Client: The target is listed as a serine/threonine protein kinase, though this sequence may be only one domain of it: MTKLTKNISRHEVECKCNGSFGVCHAKGIDIEAALIVQDACDHFAEKRGLERSIVLINSASRCAGYNDAPVSEGGAGGSKNSYHKTAMAIDHRIQGVSIKDLYDYYNKKYPNRLGLGYYPPNEEKGTRGFVHLDSRSRRARW
The binder is a minibinder of 68 residues, and its starting sequence is: QAEISPDERLVRRAIQAHRALNPGLPESEVIVGPDPSLAAALRAAGYAVRVEPRPDGRLRLIIEVRDN

Computed backbone of the complex, before any changes:
Amino acid sequence: MTKLTKNISRHEVECKCNGSFGVCHAKGIDIEAALIVQDACDHFAEKRGLERSIVLINSASRCAGYNDAPVSEGGAGGSKNSYHKTAMAIDHRIQGVSIKDLYDYYNKKYPNRLGLGYYPPNEEKGTRGFVHLDSRSRRARW
Amino acid sequence: QAEISPDERLVRRAIQAHRALNPGLPESEVIVGPDPSLAAALRAAGYAVRVEPRPDGRLRLIIEVRDN
């Protein structure tokens, strides 16, 4: 099991296509994105008095077929211009840390760059929420 | 020291993490921005690097890592 960082293993950021959309060329993750997420893991472990955080990654690298295919066909249903397709995006949460606190951490630490998306929990849909983070050089928030 | 680019610093940090976390694995794989001078800078610093360009224009670097 190859580890990229203390809290992130290579398999956790791999495309979820399972070959369903042809040969998957989405291998690996942008190292800056992975290190930014690892820094958040370290920050919240220290803040909470834990030896390590538990990061939960919903999606990261995506091949074009998986990203573009609708959810009804087993795809991600993503934007055609998604930074997941360039291996720069990591959708994640940290166990025990609210989505708002995680988002605010990144937003405060990186005021002039990153794409950050805020997806709070939804009790009606039973979803736990996540932050979308991509390592783009310009600022984008949603 | 002042001449180490941000991307080179990130790659060096990744190599140190790989060596610490994956003892016995001889190669680290790093995806990084499309800086065409990055591989040459790493080679000048003594790293054995292969470059695999990606369809999106970013670089996948394969870097030999010595055991700790």
Where does the binder sit?

Consultant: Everything here, structures and binding effects alike, is predicted; nothing has been measured. In the starting model, helix 1 of the binder lies against a target helix. Binder Leu10 packs against target Glu32, Ala14 against Ile31, and Arg13 against Leu35 while forming a salt bridge with Asp39. Near the end of that helix, Leu21 packs among target Lys3, Thr5 and Lys6. In the loop that follows, Leu25 and Asn22 meet Thr2, and the Asn22 side chain hydrogen-bonds to the backbone of Lys3.

Strand 1 adds a salt bridge from Glu29 to target Arg10, Val30 against Ile31, and Ile31 over Gly28, Ile29 and Asp30. Binder Ile31 and target Ile31 also pair backbone to backbone. On the far side, Asp56 rests on Thr86, while Arg58 packs on Met88 and forms a salt bridge with Asp30.

Client: The first round is Arg54Trp, in strand 2. The arginine makes only slight contact with target His25, Lys27, Lys85, Thr86 and Ala87. What does tryptophan do?

Consultant: The mutation is predicted to be highly damaging, so the starting design remains the incumbent. The model finds no reliable placement for the variant on the target. Tryptophan's bulk and lost charge may be to blame, but the contacts cannot confirm it.

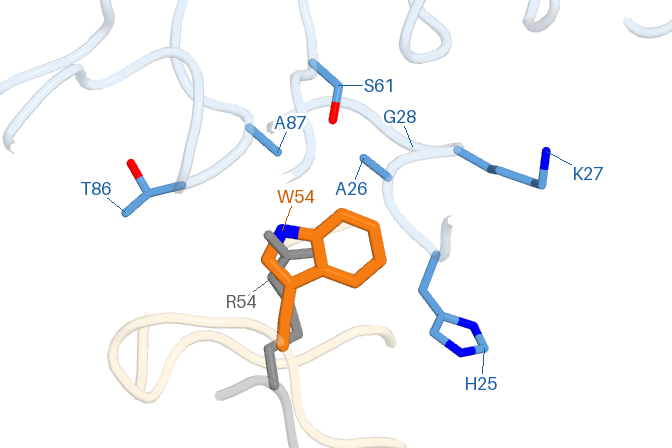
Arg54Trp, with the old side chain in gray, the new one in orange and target residues, including His25, Lys27, Lys85 and Thr86, in blue. These views use one predicted model apiece and draw its polar contacts as dashes; the description keeps to bonds found in a majority of the models.

Client: Next is Ile62Leu, in strand 3, where the isoleucine has no steady target contact.

Consultant: Predicted affinity is higher, and Leu62 joins the incumbent. It has no steady target contact either, so the interface doesn't explain the gain. An effect within the binder is possible.

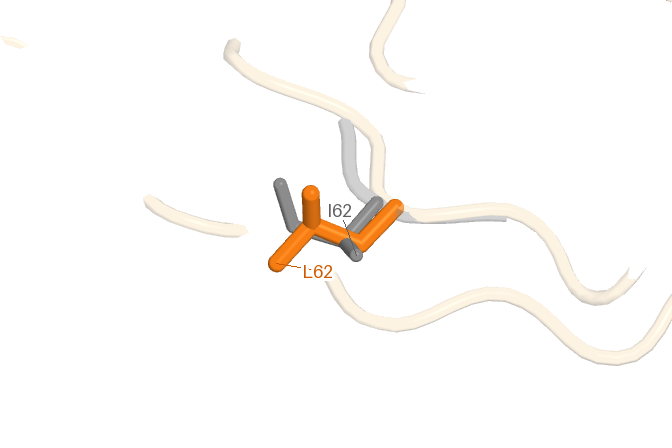
Ile62Leu, with no target residue close enough to be drawn.

Client: Val32Ile comes next, in strand 1. The valine just grazes target Asp30 and Ile31.

Consultant: This one is predicted to be advantageous, and Ile32 is carried forward. It now packs against target Ile31, probably because the larger nonpolar side chain offers more surface to a nonpolar neighbor.

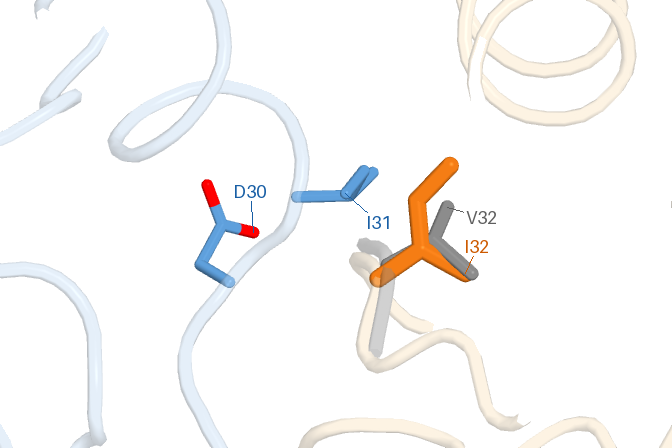
Val32Ile beside target Asp30 and Ile31.

Client: And Arg12Phe? That arginine is on helix 1, without a steady target contact.

Consultant: Predicted binding is much weaker, and the incumbent stands. The phenylalanine variant has no dependable docked position. With no contact lost at this residue, the interface gives no reason.

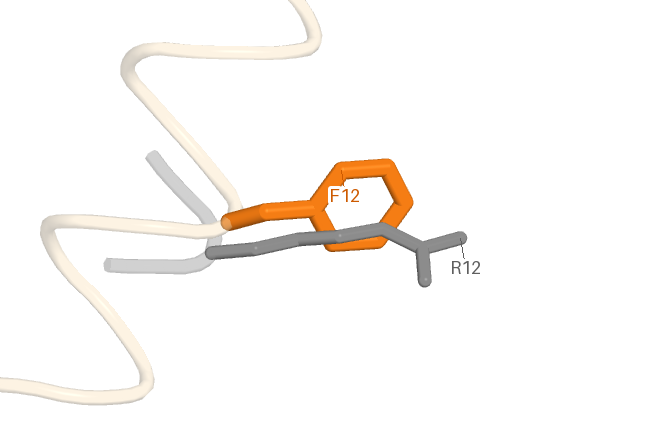
Arg12Phe, with no target residue close enough to be drawn.

Client: The next round combines Ala14Val, Leu21Gln and Asn22Gln. The incumbent has Ala14 on target Ile31, Leu21 among Lys3, Thr5 and Lys6, and Asn22 on Thr2 with its hydrogen bond to the Lys3 backbone.

Consultant: The trio is expected to be a far weaker binder and is dropped. None of the three new side chains can be placed with confidence. Putting polar glutamine where leucine packed may contribute, but the mutations cannot be separated.

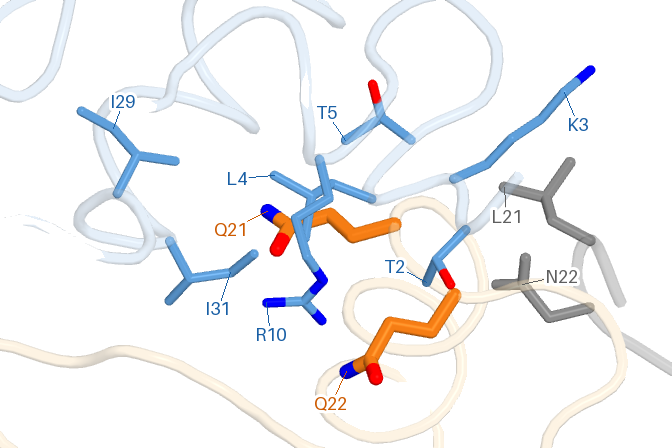
Leu21Gln and Asn22Gln, laid onto the earlier design's pose, near target residues including Thr2, Lys3 and Thr5.

Client: Val30Leu, in strand 1, is a single mutation. The valine packs against target Ile31.

Consultant: It is predicted to be very harmful, so Val30 stays. Leucine still packs against Ile31, but the salt bridge between binder Arg13 and target Asp39 disappears. The larger side chain may disturb the fit.

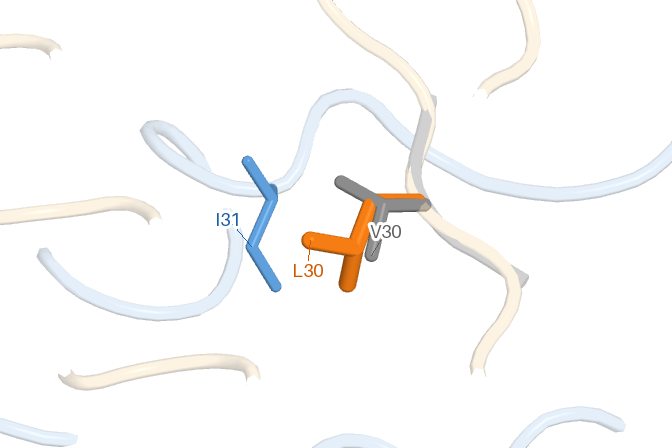
Val30Leu beside target Ile31.

Client: Then Leu25Phe, Arg54Glu and Asp56Leu together. Leu25 packs on target Thr2, Asp56 on Thr86, and the Arg54 side chain now hydrogen-bonds to the backbone of Lys27.

Consultant: Predicted affinity is much lower, and the incumbent is unchanged. The model offers no trustworthy contacts for the new residues. Reversing the charge at position 54 could cost that hydrogen bond, though any of the three may be responsible.

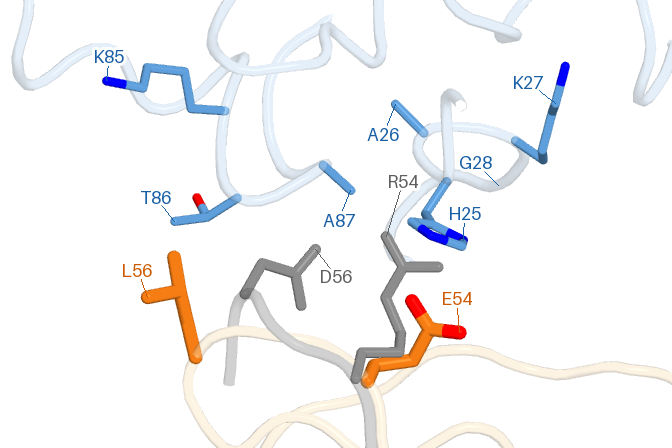
Arg54Glu and Asp56Leu near target residues including Lys27, Lys85 and Thr86.

Client: Another trio: Leu10Phe, Leu25Ile and Glu29Ser. Leu10 packs on target Glu32, Leu25 on Thr2, and Glu29 both packs on Arg10 and forms a salt bridge with it.

Consultant: Together they are predicted to be severely damaging, and none is kept. The variant's pose is too uncertain to read. Serine has no charge with which to hold Arg10, a likely loss, but its share of the result is unknown.

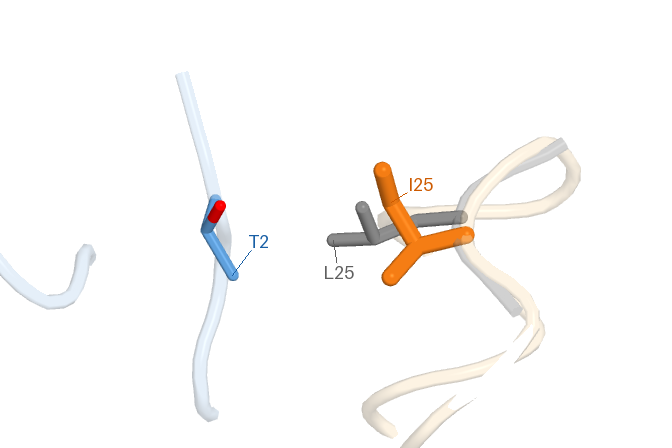
Leu25Ile, laid onto the earlier design's pose, near target Thr2.

Client: What about Ala14Ile, Ile31Leu and Asp56Arg? Ala14 packs on target Ile31, binder Ile31 covers Gly28, Ile29 and Asp30 and pairs with Ile31 through its backbone, and Asp56 packs on Thr86.

Consultant: This set is expected to be a weaker binder, by a clear but not extreme margin, so the incumbent stays. Ile14 keeps its contact and Leu31 keeps the backbone pairing, but Leu31 now packs only on Ile29. Arg56 packs on Thr86 and Lys85, where two positive charges probably repel. Arg58 gains a hydrogen bond to the Thr86 backbone, while binder Leu10, Leu25 and Ile32 lose their packing. No single mutation can be blamed.

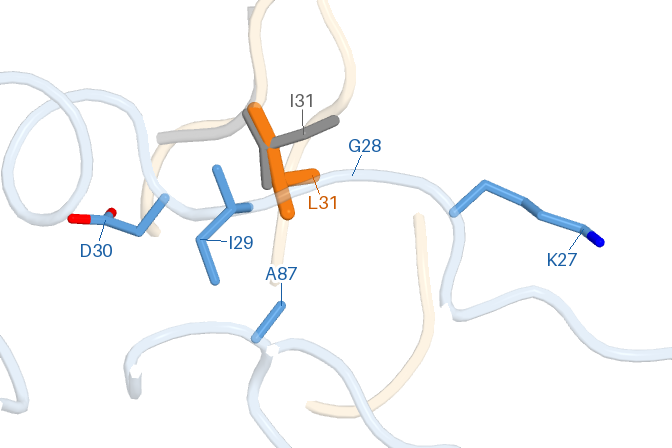
Ile31Leu near target residues including Gly28, Ile29 and Asp30.

Client: Next are Gly33Arg, Ser37Thr and Tyr47Phe. Gly33 brushes target Asp30; the other two have no steady contact.

Consultant: Predicted binding is stronger, and all three enter the incumbent. Arg33 forms a salt bridge with target Glu32, although it also sits near the like-charged Arg113. Opposite charges plausibly help here, but Thr37 and Phe47, still without target contacts, may matter too.

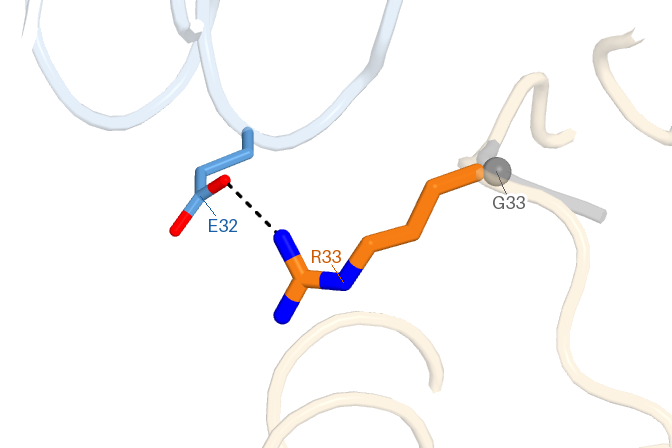
Gly33Arg beside target Glu32.

Client: Val30Ala returns to strand 1, where the valine packs on target Ile31.

Consultant: The mutation is predicted to be strongly harmful, and Val30 remains. Alanine still touches Ile31, but presumably covers less of it. Binder Arg60 also ends up near target Arg10, a like charge.

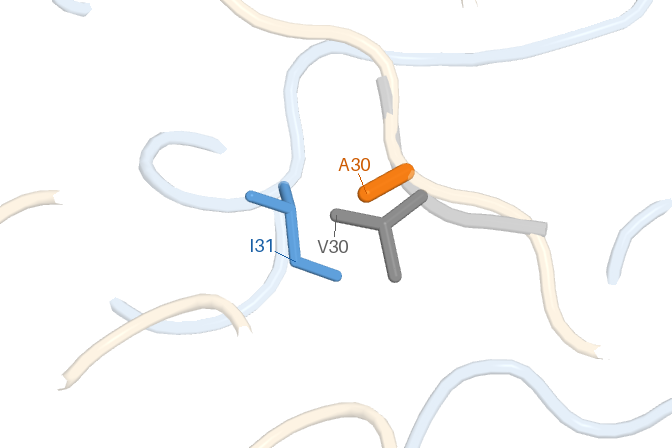
Val30Ala beside target Ile31.

Client: Now Leu10Pro, Arg13Glu and Asp56Ala. Leu10 packs on target Glu32, Arg13 packs on Leu35 and bridges to Asp39, and Asp56 packs on Thr86.

Consultant: The combination is expected to be a much weaker binder and is set aside. No credible docked arrangement emerges. Proline tends to disrupt helices, and Glu13 would face Asp39 with the same charge; either is a plausible cause, neither is isolated.

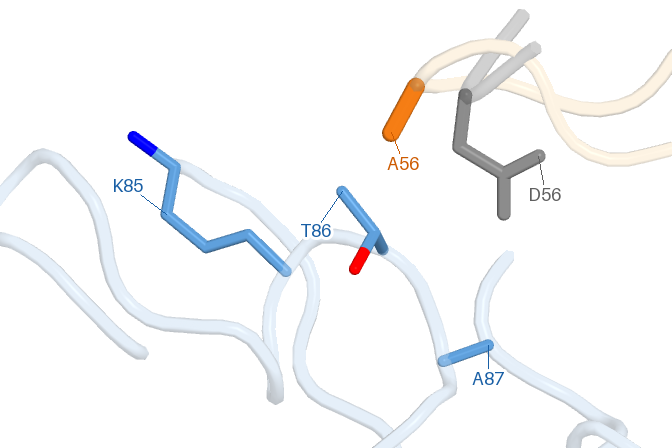
Asp56Ala near target Lys85, Thr86 and Ala87.

Client: Leu10Tyr is tried alone. The leucine packs on target Glu32.

Consultant: Predicted affinity is lower, though not drastically, and Leu10 stays. Tyrosine gains contacts, with a hydrogen bond to Glu32 and packing on Glu32 and Leu35. However, binder Arg33 loses its salt bridge with Glu32, which may outweigh them.

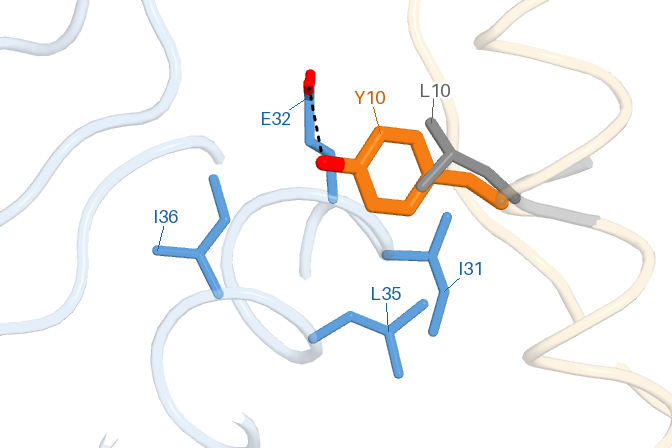
Leu10Tyr near target residues including Glu32 and Leu35.

Client: Then Arg13Met, Arg54Met and Arg58Trp. Arg13 packs on target Leu35 and bridges to Asp39, Arg54 hydrogen-bonds to the Lys27 backbone, and Arg58 packs on Asp30 and Met88 with a salt bridge to Asp30.

Consultant: These are predicted to be highly damaging as a group, and the incumbent holds. Met13 only skims Leu35, Met54 has no steady contact, and Trp58 keeps the packing without the salt bridge. Losing three positive charges, two of them paired with target acids, is a reasonable explanation for the set.

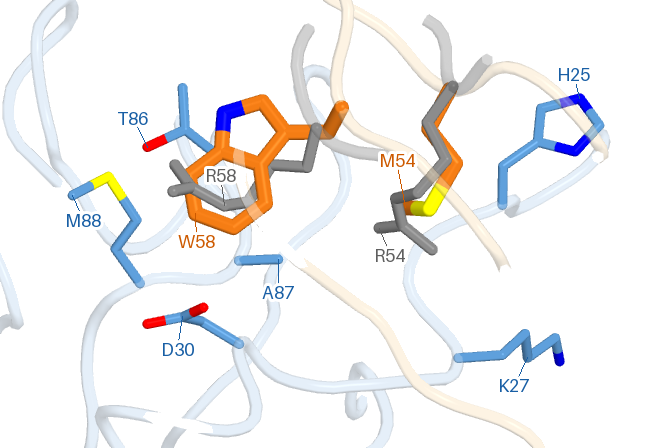
Arg54Met and Arg58Trp near target residues including Lys27, Asp30 and Met88.

Client: Leu10Glu puts an acid where leucine packs on target Glu32.

Consultant: Predicted binding is far weaker, so leucine is retained. Glu10 packs on Ile31 and Glu32, but like charges now crowd together, which likely hurts. The Arg13 salt bridge with Asp39 is lost as well.

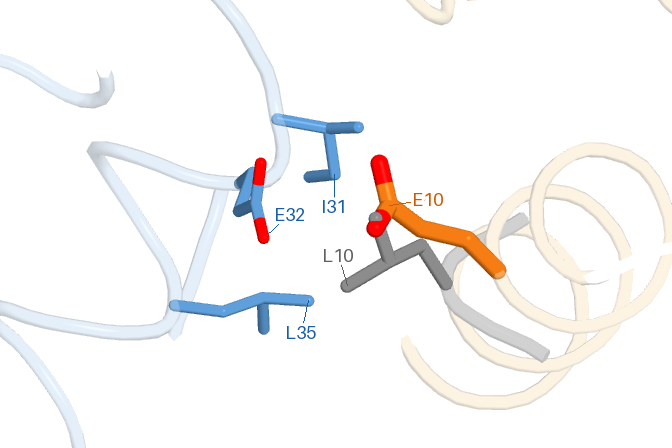
Leu10Glu near target Ile31, Glu32 and Leu35.

Client: And Leu21Tyr, Val30Phe and Ile32Gln? Leu21 packs among target Lys3, Thr5 and Lys6; Val30 and Ile32 both pack on Ile31.

Consultant: The trio is predicted to be very damaging and goes no further. The model cannot settle how it docks. Polar glutamine suits a nonpolar neighbor poorly, but the two bulky aromatics could be equally at fault.

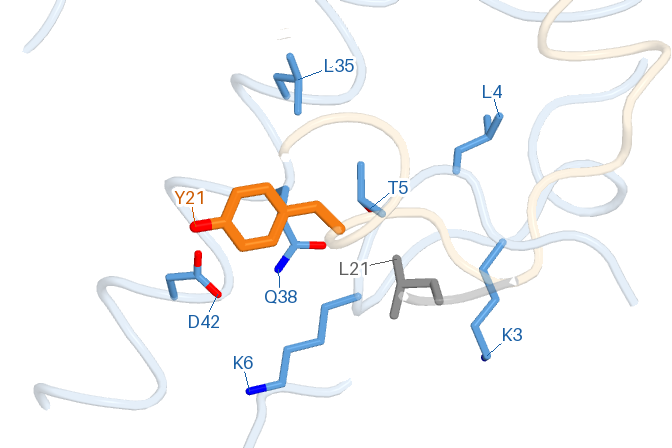
Leu21Tyr, laid onto the earlier design's pose, near target residues including Lys3, Thr5 and Lys6.

Client: Asn22Thr is a single mutation in the loop after helix 1. Asn22 packs on target Thr2, and its side chain hydrogen-bonds to the Lys3 backbone.

Consultant: It is expected to be a much weaker binder, and Asn22 stays. No dependable pose remains. Threonine is polar too, but it lacks asparagine's amide group, which may be what this spot needs.

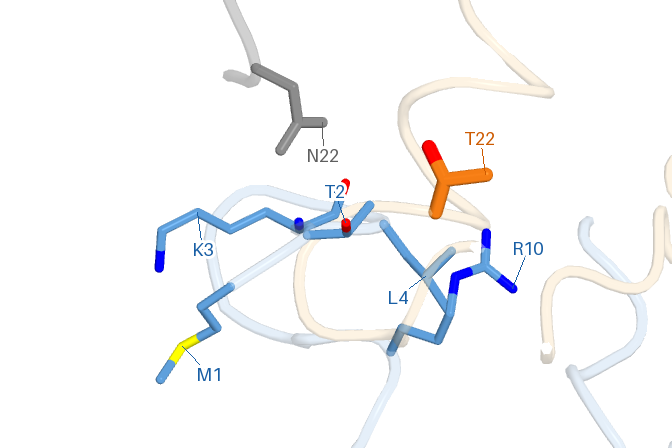
Asn22Thr, laid onto the earlier design's pose, near target residues including Thr2 and Lys3.

Client: Next, Ile31Thr, Ile32Lys and Arg33Leu. Binder Ile31 covers target Gly28, Ile29 and Asp30 and pairs with Ile31, Ile32 packs on Ile31, and Arg33 bridges to Glu32 near Arg113.

Consultant: Predicted affinity falls sharply, and the incumbent is unchanged. The new contacts can't be read with confidence. The set swaps nonpolar for polar and charged for nonpolar, a likely mismatch, but no one mutation is singled out.

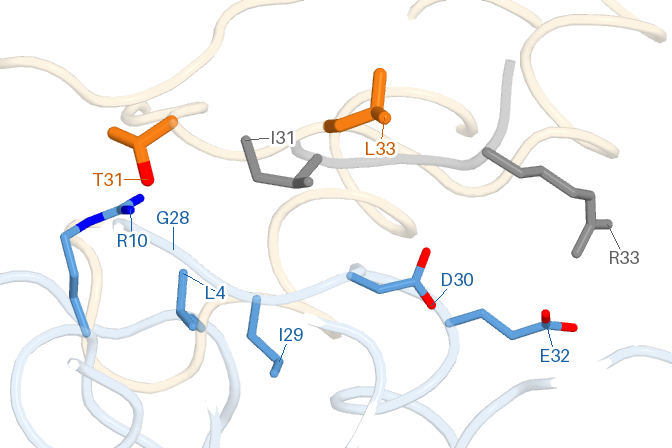
Ile31Thr and Arg33Leu, laid onto the earlier design's pose, near target residues including Ile29, Asp30 and Glu32.

Client: Which design finishes as the overall best?

Consultant: The incumbent carrying Val32Ile, Gly33Arg, Ser37Thr, Tyr47Phe and Ile62Leu, which is predicted to bind much more strongly than the start: QAEISPDERLVRRAIQAHRALNPGLPESEVIIRPDPTLAAALRAAGFAVRVEPRPDGRLRLLIEVRDN

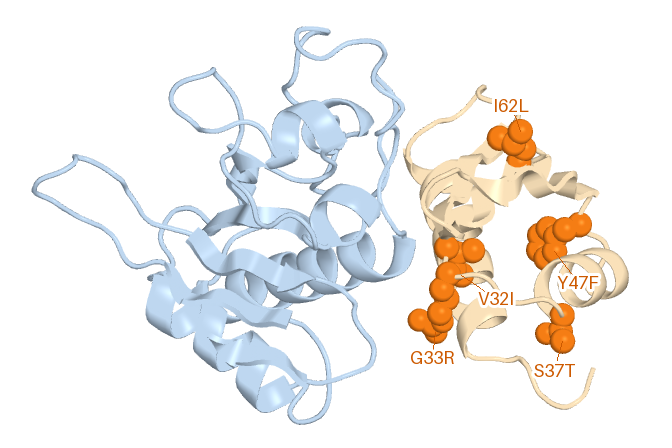
The whole final complex, with the target in pale blue, the binder in pale orange and the side chains that differ from the start as orange spheres.

Client: What does this target want from a binder?

Consultant: The predictions favor a nonpolar strand 1 against target Ile31. Valine at position 30 has the clearest support, since leucine and alanine each fail alone. Isoleucine at 32 improves on valine. Isoleucine at 31 also looks suitable, though its replacements were tried only in groups.

On helix 1, they favor leucine at position 10: tyrosine is worse and glutamate, beside target Glu32, much worse. Asparagine at 22 appears important, as threonine alone is very harmful. Leucine at 21 and 25 fits the present contacts, but was never tested singly.

Charge should complement the target: arginine at 13 and 58 for Asp39 and Asp30, glutamate at 29 for Arg10, and probably arginine at 33 for Glu32. That evidence comes from grouped mutations. Arginine at 54 is better supported, because tryptophan alone is damaging there.

The predictions advise against acids facing Glu32, extra positive charge near Lys85, and resizing Val30. They also caution that residues without target contact can matter: Arg12Phe is harmful and Ile62Leu helpful, for reasons the interface doesn't show.